User: The target is an Activator of Hsp90 ATPase homologue 1/2-like C-terminal domain-containing protein from Bacteroidota: MEITHELKINASSETIYKAVATEKGIQGWWSQNSKVGETEGSESLLKFIKEGTPVDMGFKTLVLEPNKKVVWECNAMPNPAWLGTKLITEITETENGCEVIFSHTGFEEKWKGHDAFEQTKGTWNHFVQSLEAYCETGEGQAW

The starting design is a 71-residue minibinder: SSRAERVLARGYEILRERAKRDPEFREKFDILDKLYYARQAGRLDDDDPDYTRDRFELLFAELWPEWWRDR

The predicted pose of the binder on its target:
Amino acid sequence: MEITHELKINASSETIYKAVATEKGIQGWWSQNSKVGETEGSESLLKFIKEGTPVDMGFKTLVLEPNKKVVWECNAMPNPAWLGTKLITEITETENGCEVIFSHTGFEEKWKGHDAFEQTKGTWNHFVQSLEAYCETGEGQAW
Amino acid sequence: SSRAERVLARGYEILRERAKRDPEFREKFDILDKLYYARQAGRLDDDDPDYTRDRFELLFAELWPEWWRDR
Repeated sequence: MEITHELKINASSETIYKAVATEKGIQGWWSQNSKVGETEGSESLLKFIKEGTPVDMGFKTLVLEPNKKVVWECNAMPNPAWLGTKLITEITETENGCEVIFSHTGFEEKWKGHDAFEQTKGTWNHFVQSLEAYCETGEGQAW
Repeated sequence: SSRAERVLARGYEILRERAKRDPEFREKFDILDKLYYARQAGRLDDDDPDYTRDRFELLFAELWPEWWRDR
């Protein structure tokens, strides 16, 4: 099972690539308190603090194709539905910006209709808007 | 990995702390607690329907704290 967003972002492919591949990018639209690996095989730790309770997520960078594709694999998460899933960003240049396919893939079928999966959809609705705003204006709504 | 285990253990501790404050949640938590200890001892067994990996994961996710689920 997967969650897919097709976005039209008025920014260069390099701007969008840096948003999803670099520490500064991730801090701008997703997690303000994060340490992000920027090479293939490196790991990232994203921290969220909700009402004084830390929620940590871990990822491994699987693929970096400059200005084209980024793939992360989730390897640490309190929500077990995320473990082993992949975040895939695919960037295609157009005449007036880029088309971006952002996908969260590899959810096991046992999660179909479960809150662990459905809540993830709602969270991505917020953060894909944050990503678009960050790429177009330099200011996202990271947590 | 050790990071994956630390993150899972932190999630479990959050649920355990809620169980101390909420008697209704505690009844639900007590089943998870048995599965968590079995997992930590390497005693989850896919041939035992009460102690499978899937049962642990589905129950852990079901008890996910509402305060972070809605944010």

Where does it sit?

Expert: Binder helix 1 lies along target Leu45, Thr53 to Asp56 and Ala76 to Pro78. Helix 3 covers target Pro80, Lys110 and Trp111 and reaches toward Asp115 and Gln119. All structures and binding effects here come from computer modelling, not measurement. Each variant is compared with the parent sequence, the best design so far.

User: What does p.Ala61Phe do in helix 3?

Expert: Predicted binding is weaker. Binder Ala61 rests against target Pro80 and Trp111. Phenylalanine may fit poorly there, but the model cannot place this variant reliably.

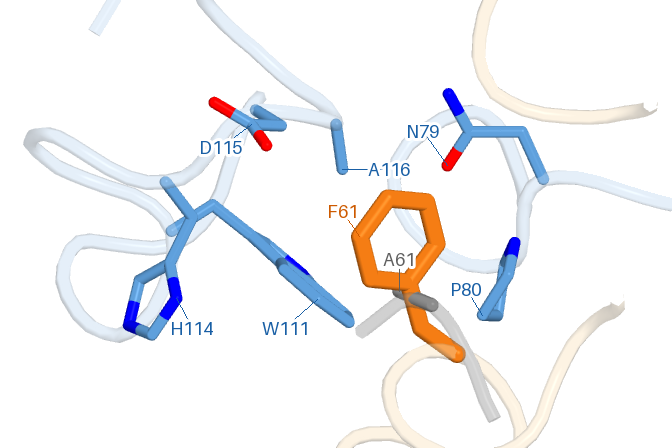
Mutation p.Ala61Phe near target Pro80 and Trp111, with the old side chain gray, the new one orange and target residues blue. In every panel, a dashed line is a polar contact in that particular model; the text follows the consensus of the predictions, so the two can differ.

User: And p.Arg3Leu, in helix 1?

Expert: Predicted binding is improved, making this the parent sequence. Leucine gives up arginine's salt bridge to target Glu43 and hydrogen bond to the Ser44 backbone, but still touches Leu45 and Ala76. That nonpolar patch probably suits an uncharged side chain.

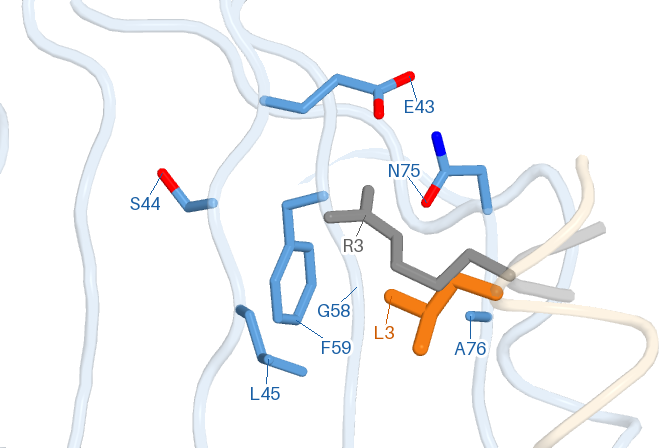
Mutation p.Arg3Leu near target Glu43, Leu45 and Ala76.

User: What about p.Glu57Leu, in helix 3?

Expert: The calculation disfavors it. Leucine keeps contact with target Pro80 and Trp111, losing both the salt bridge to Lys110 and an unfavorable approach to Glu108. These contacts alone don't settle the cause.

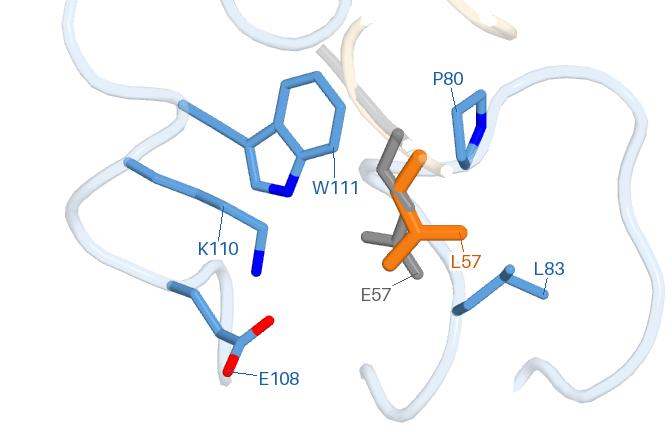
Mutation p.Glu57Leu near target Pro80, Lys110 and Trp111.

User: How does p.Ala61Val fare?

Expert: Predicted binding is reduced. Valine adds target His114 to alanine's contacts, but its branched side chain is less comfortable in a helix, which may outweigh that gain.

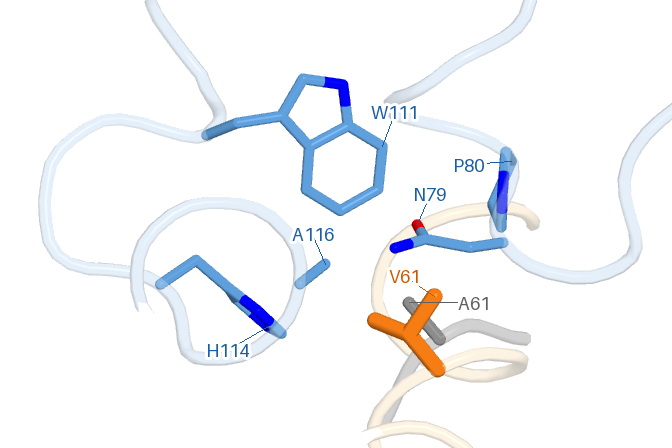
Mutation p.Ala61Val near target Pro80, Trp111 and His114.

User: And p.Ala61Tyr?

Expert: Predicted binding is essentially unchanged, so alanine stays. Tyrosine keeps target Pro80, leaves Trp111 for Asn79, His114 and Ala116, and hydrogen-bonds to Asp115. That bond may offset the cost of its bulk, an option phenylalanine lacks.

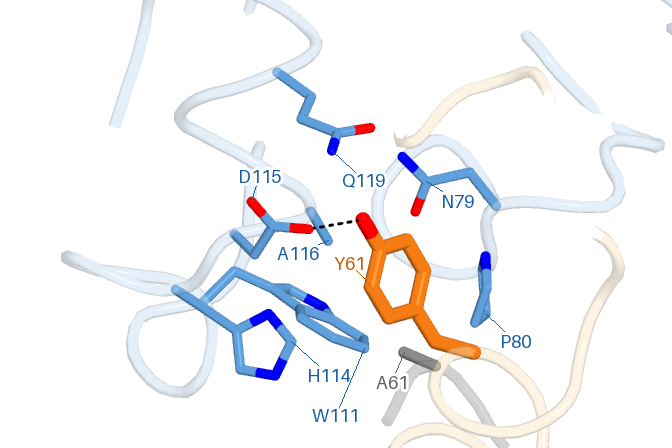
Mutation p.Ala61Tyr near target Pro80, His114 and Asp115.

User: What happens with p.Leu3Glu?

Expert: Predicted binding is much weaker. The packing against target Leu45 and Ala76 disappears, and glutamate brings a negative charge near target Asp56. Both probably contribute.

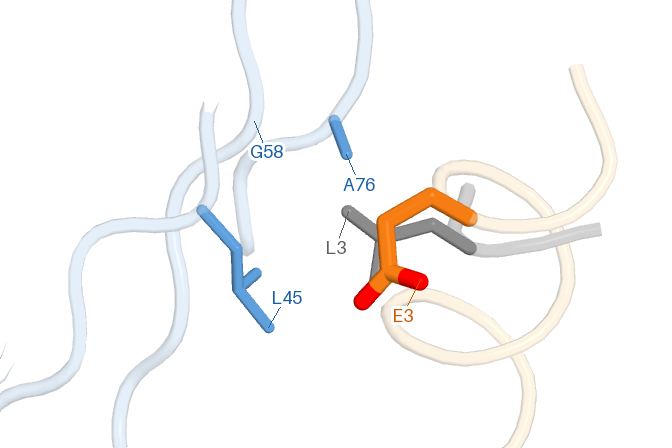
Mutation p.Leu3Glu near target Leu45 and Ala76.

User: What about p.Arg10Met/p.Gly11Ala/p.Arg69Gly?

Expert: The calculation favors the trio, which becomes the parent sequence. In helix 1, Met10 settles against target Pro54, which arginine only grazed, and Ala11 gains contact with Pro78. In helix 3, Gly69 drops arginine's faint contacts with target Lys50 and Gln119. Closer nonpolar packing may explain the gain, but no single mutation can take credit.

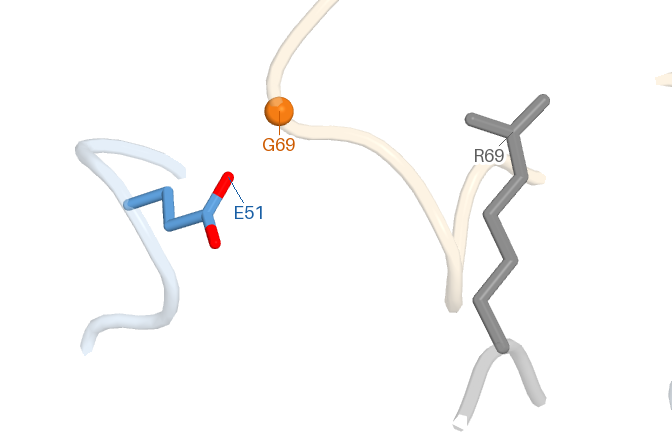
Mutation p.Arg69Gly near target Glu51, with the old binder laid onto the new pose.

User: And p.Val7Ala/p.Ile14Val/p.Glu66Arg?

Expert: Predicted binding is sharply reduced. Binder Val7 nestles among target Asp56, Ala76, Met77 and Pro78, whereas alanine only brushes Asp56 and Met77. Binder Val14 still meets target Thr53, and Arg66, in helix 3, gains a salt bridge to target Asp115. Lost packing at position 7 is the likeliest cause, though it isn't isolated.

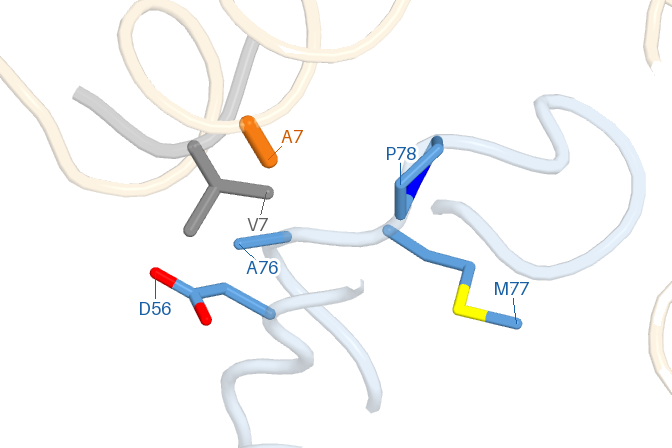
Mutation p.Val7Ala near target Asp56, Ala76, Met77 and Pro78.

User: How about p.Arg53Lys/p.Leu58Phe/p.Ala61Leu, all in helix 3?

Expert: This variant is disfavored by the calculation. Binder Lys53 loses arginine's salt bridge to target Glu108. Binder Phe58 adds target Lys110 and His114 to its Trp111 contact, while Leu61 adds Asn79 and His114. Crowding or the lost bridge could be responsible.

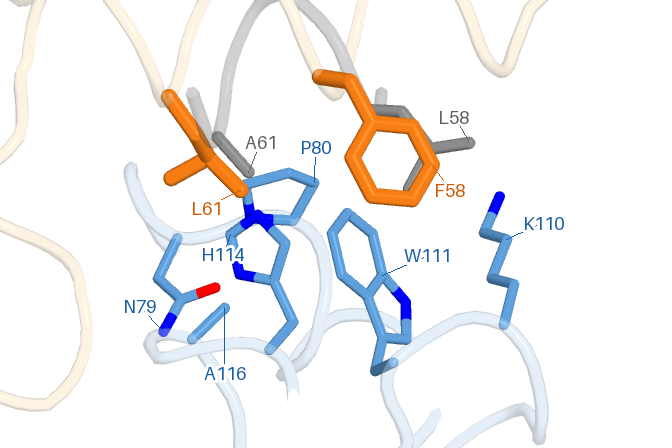
Mutations p.Ala61Leu and p.Leu58Phe near target Pro80, Trp111 and His114.

User: And p.Phe60Leu/p.Ala61Arg/p.Glu66Gln?

Expert: Predicted binding is far weaker, with no trustworthy placement of the binder. In the parent sequence, Phe60 skims target Pro78 and Pro80, and Glu66 skims Lys50. Putting a charge in Ala61's nonpolar spot is a plausible but unproven cause.

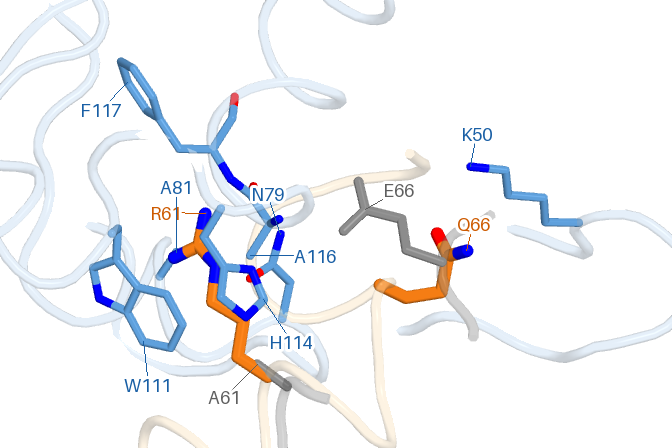
Mutations p.Glu66Gln and p.Ala61Arg near target Lys50, Trp111 and His114, with the variant laid onto the parent's pose.

User: What does p.Trp64Ile do in helix 3?

Expert: Predicted binding is about the same, and tryptophan stays. Isoleucine trades target Pro78 for Asn79, while binder Phe60 gains contact with target Pro80. Small readjustments may compensate for the missing ring.

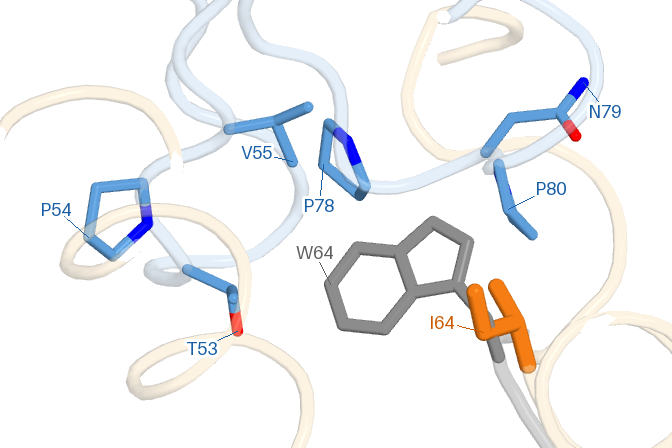
Mutation p.Trp64Ile near target Pro78 and Asn79.

User: And p.Glu57Trp?

Expert: Predicted binding is reduced. Tryptophan keeps target Pro80 and Trp111 and reaches Leu83, but the Lys110 salt bridge goes, as does the one between binder Arg53 and target Glu108. The bulky ring may disturb this corner.

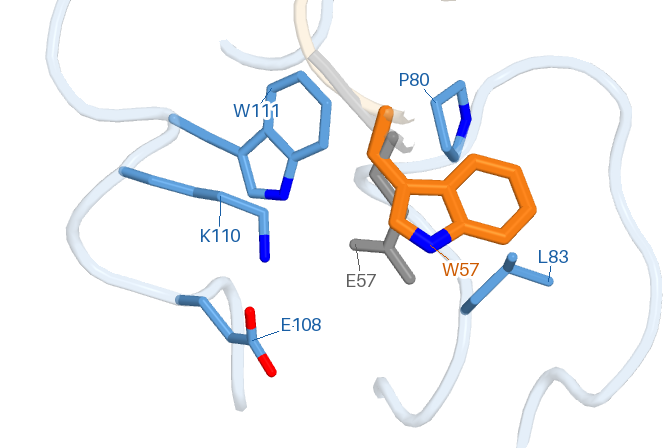
Mutation p.Glu57Trp near target Pro80, Leu83 and Trp111.

User: What about p.Pro65Thr, in helix 3?

Expert: Predicted binding is much stronger, and this becomes the parent sequence. Proline makes no lasting target contact, whereas threonine lies against target Asp115, Ala116 and Gln119, with a backbone hydrogen bond to Gln119. Binder Leu58 also gains a backbone hydrogen bond to target His114, although the Arg53 salt bridge is lost. Removing proline's backbone constraint may let the helix seat better.

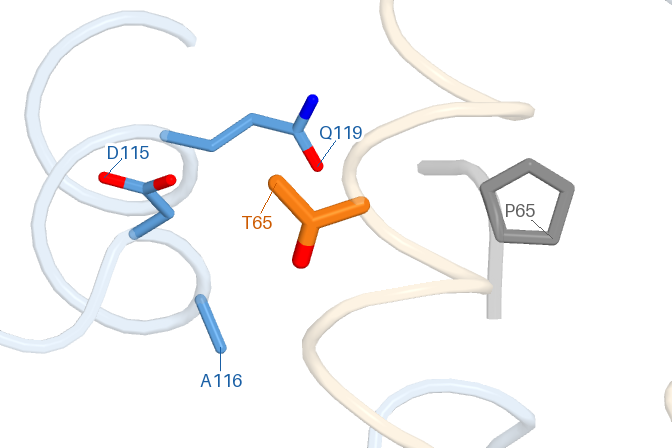
Mutation p.Pro65Thr near target Asp115, Ala116 and Gln119.

User: And p.Glu57Val/p.Leu58Val/p.Asp70Tyr?

Expert: Predicted binding barely moves, so none is kept. Both valines retain target Trp111, but the bonds to target Lys110 and His114 vanish. In the binder's tail, Tyr70 shifts a backbone hydrogen bond from target Lys50 to Gln119 and touches Trp143. Gains and losses may cancel.

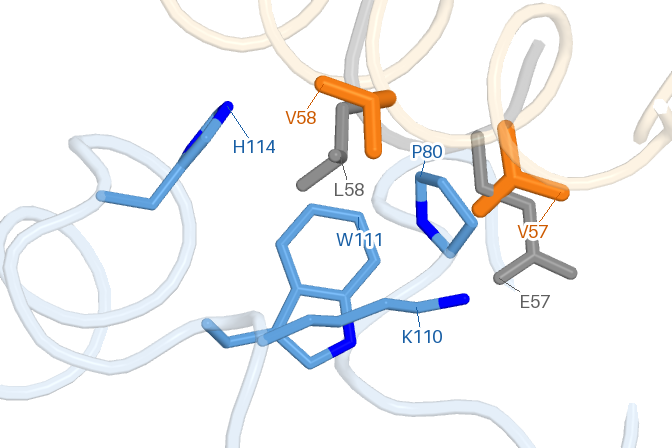
Mutations p.Glu57Val and p.Leu58Val near target Lys110, Trp111 and His114.

User: What about p.Ala11Gly?

Expert: The calculation shows no clear preference, and alanine stays. Glycine loosens the contact with target Pro78, so that methyl group seems to contribute little in this background.

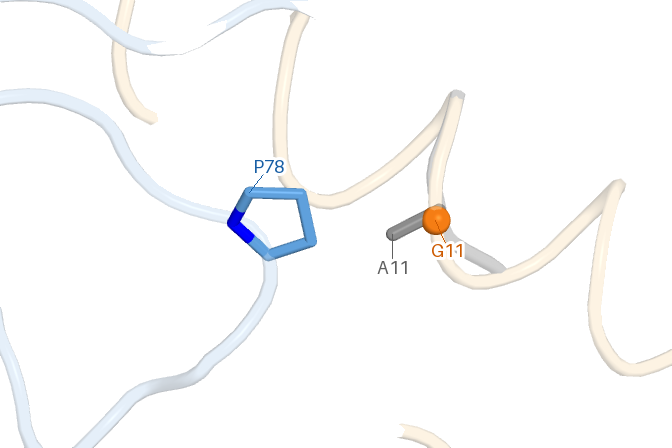
Mutation p.Ala11Gly near target Pro78.

User: And p.Ala61Pro?

Expert: It is strongly disfavored by the calculation, and the model finds no dependable arrangement. Proline lacks a backbone NH and probably distorts the helix where alanine meets target Pro80 and Trp111.

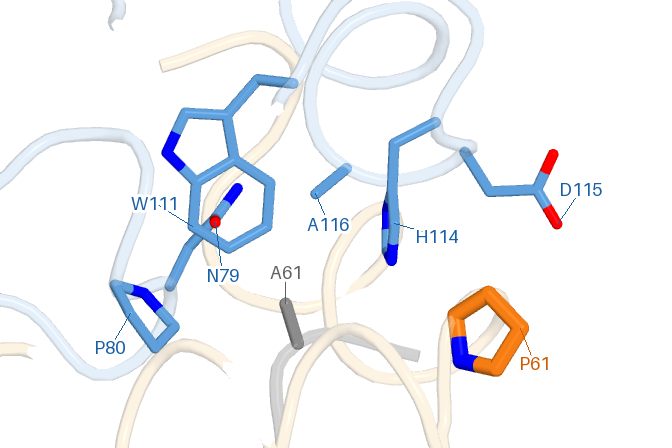
Mutation p.Ala61Pro near target Pro80 and Trp111, with the variant laid onto the parent's pose.

User: How does p.Glu57Lys fare?

Expert: Predicted binding is roughly unchanged, so glutamate stays. Lysine still touches target Pro80 and Trp111, despite placing a like charge beside Lys110. The salt bridge therefore looks dispensable here, and its loss alone is a poor explanation for the leucine and tryptophan results.

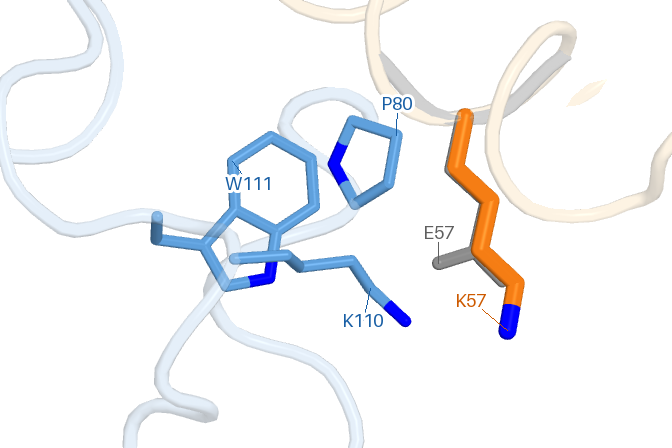
Mutation p.Glu57Lys near target Pro80, Lys110 and Trp111.

User: Which design is best overall?

Expert: The one carrying p.Arg3Leu/p.Arg10Met/p.Gly11Ala/p.Pro65Thr/p.Arg69Gly, with a confidently modelled interface and much stronger predicted binding than the start: SSLAERVLAMAYEILRERAKRDPEFREKFDILDKLYYARQAGRLDDDDPDYTRDRFELLFAELWTEWWGDR

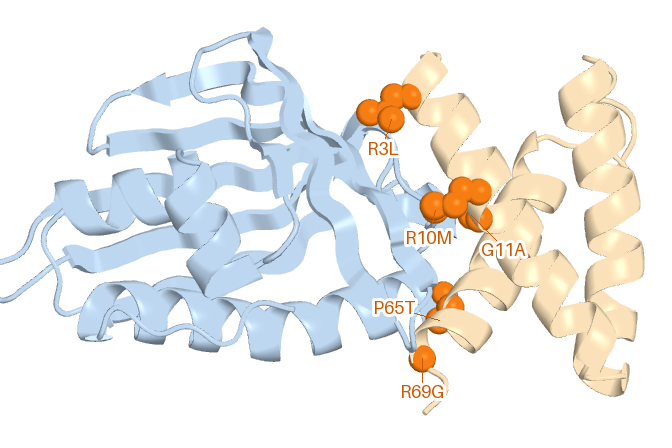
The final complex, with the target pale blue, the binder pale orange and side chains that differ from the start as orange spheres.

User: So what does this target want from a binder?

Expert: In helix 1, the predictions favor nonpolar side chains: Leu3 by target Ala76, probably Val7 against target Met77 and Pro78, and possibly Met10 by target Val55. In helix 3, they favor threonine over proline at 65, facing target Asp115 to Gln119, and alanine at 61 against target Pro80 and Trp111, where only tyrosine matches it. Binder Trp67 and Trp68 also cover target Lys50 and Val55, though neither is varied.

Binder position 57 accepts glutamate or lysine, while 11 and 64 tolerate smaller residues. The predictions argue against glutamate at 3, leucine or tryptophan at 57, phenylalanine or valine at 61, and proline at either 61 or 65.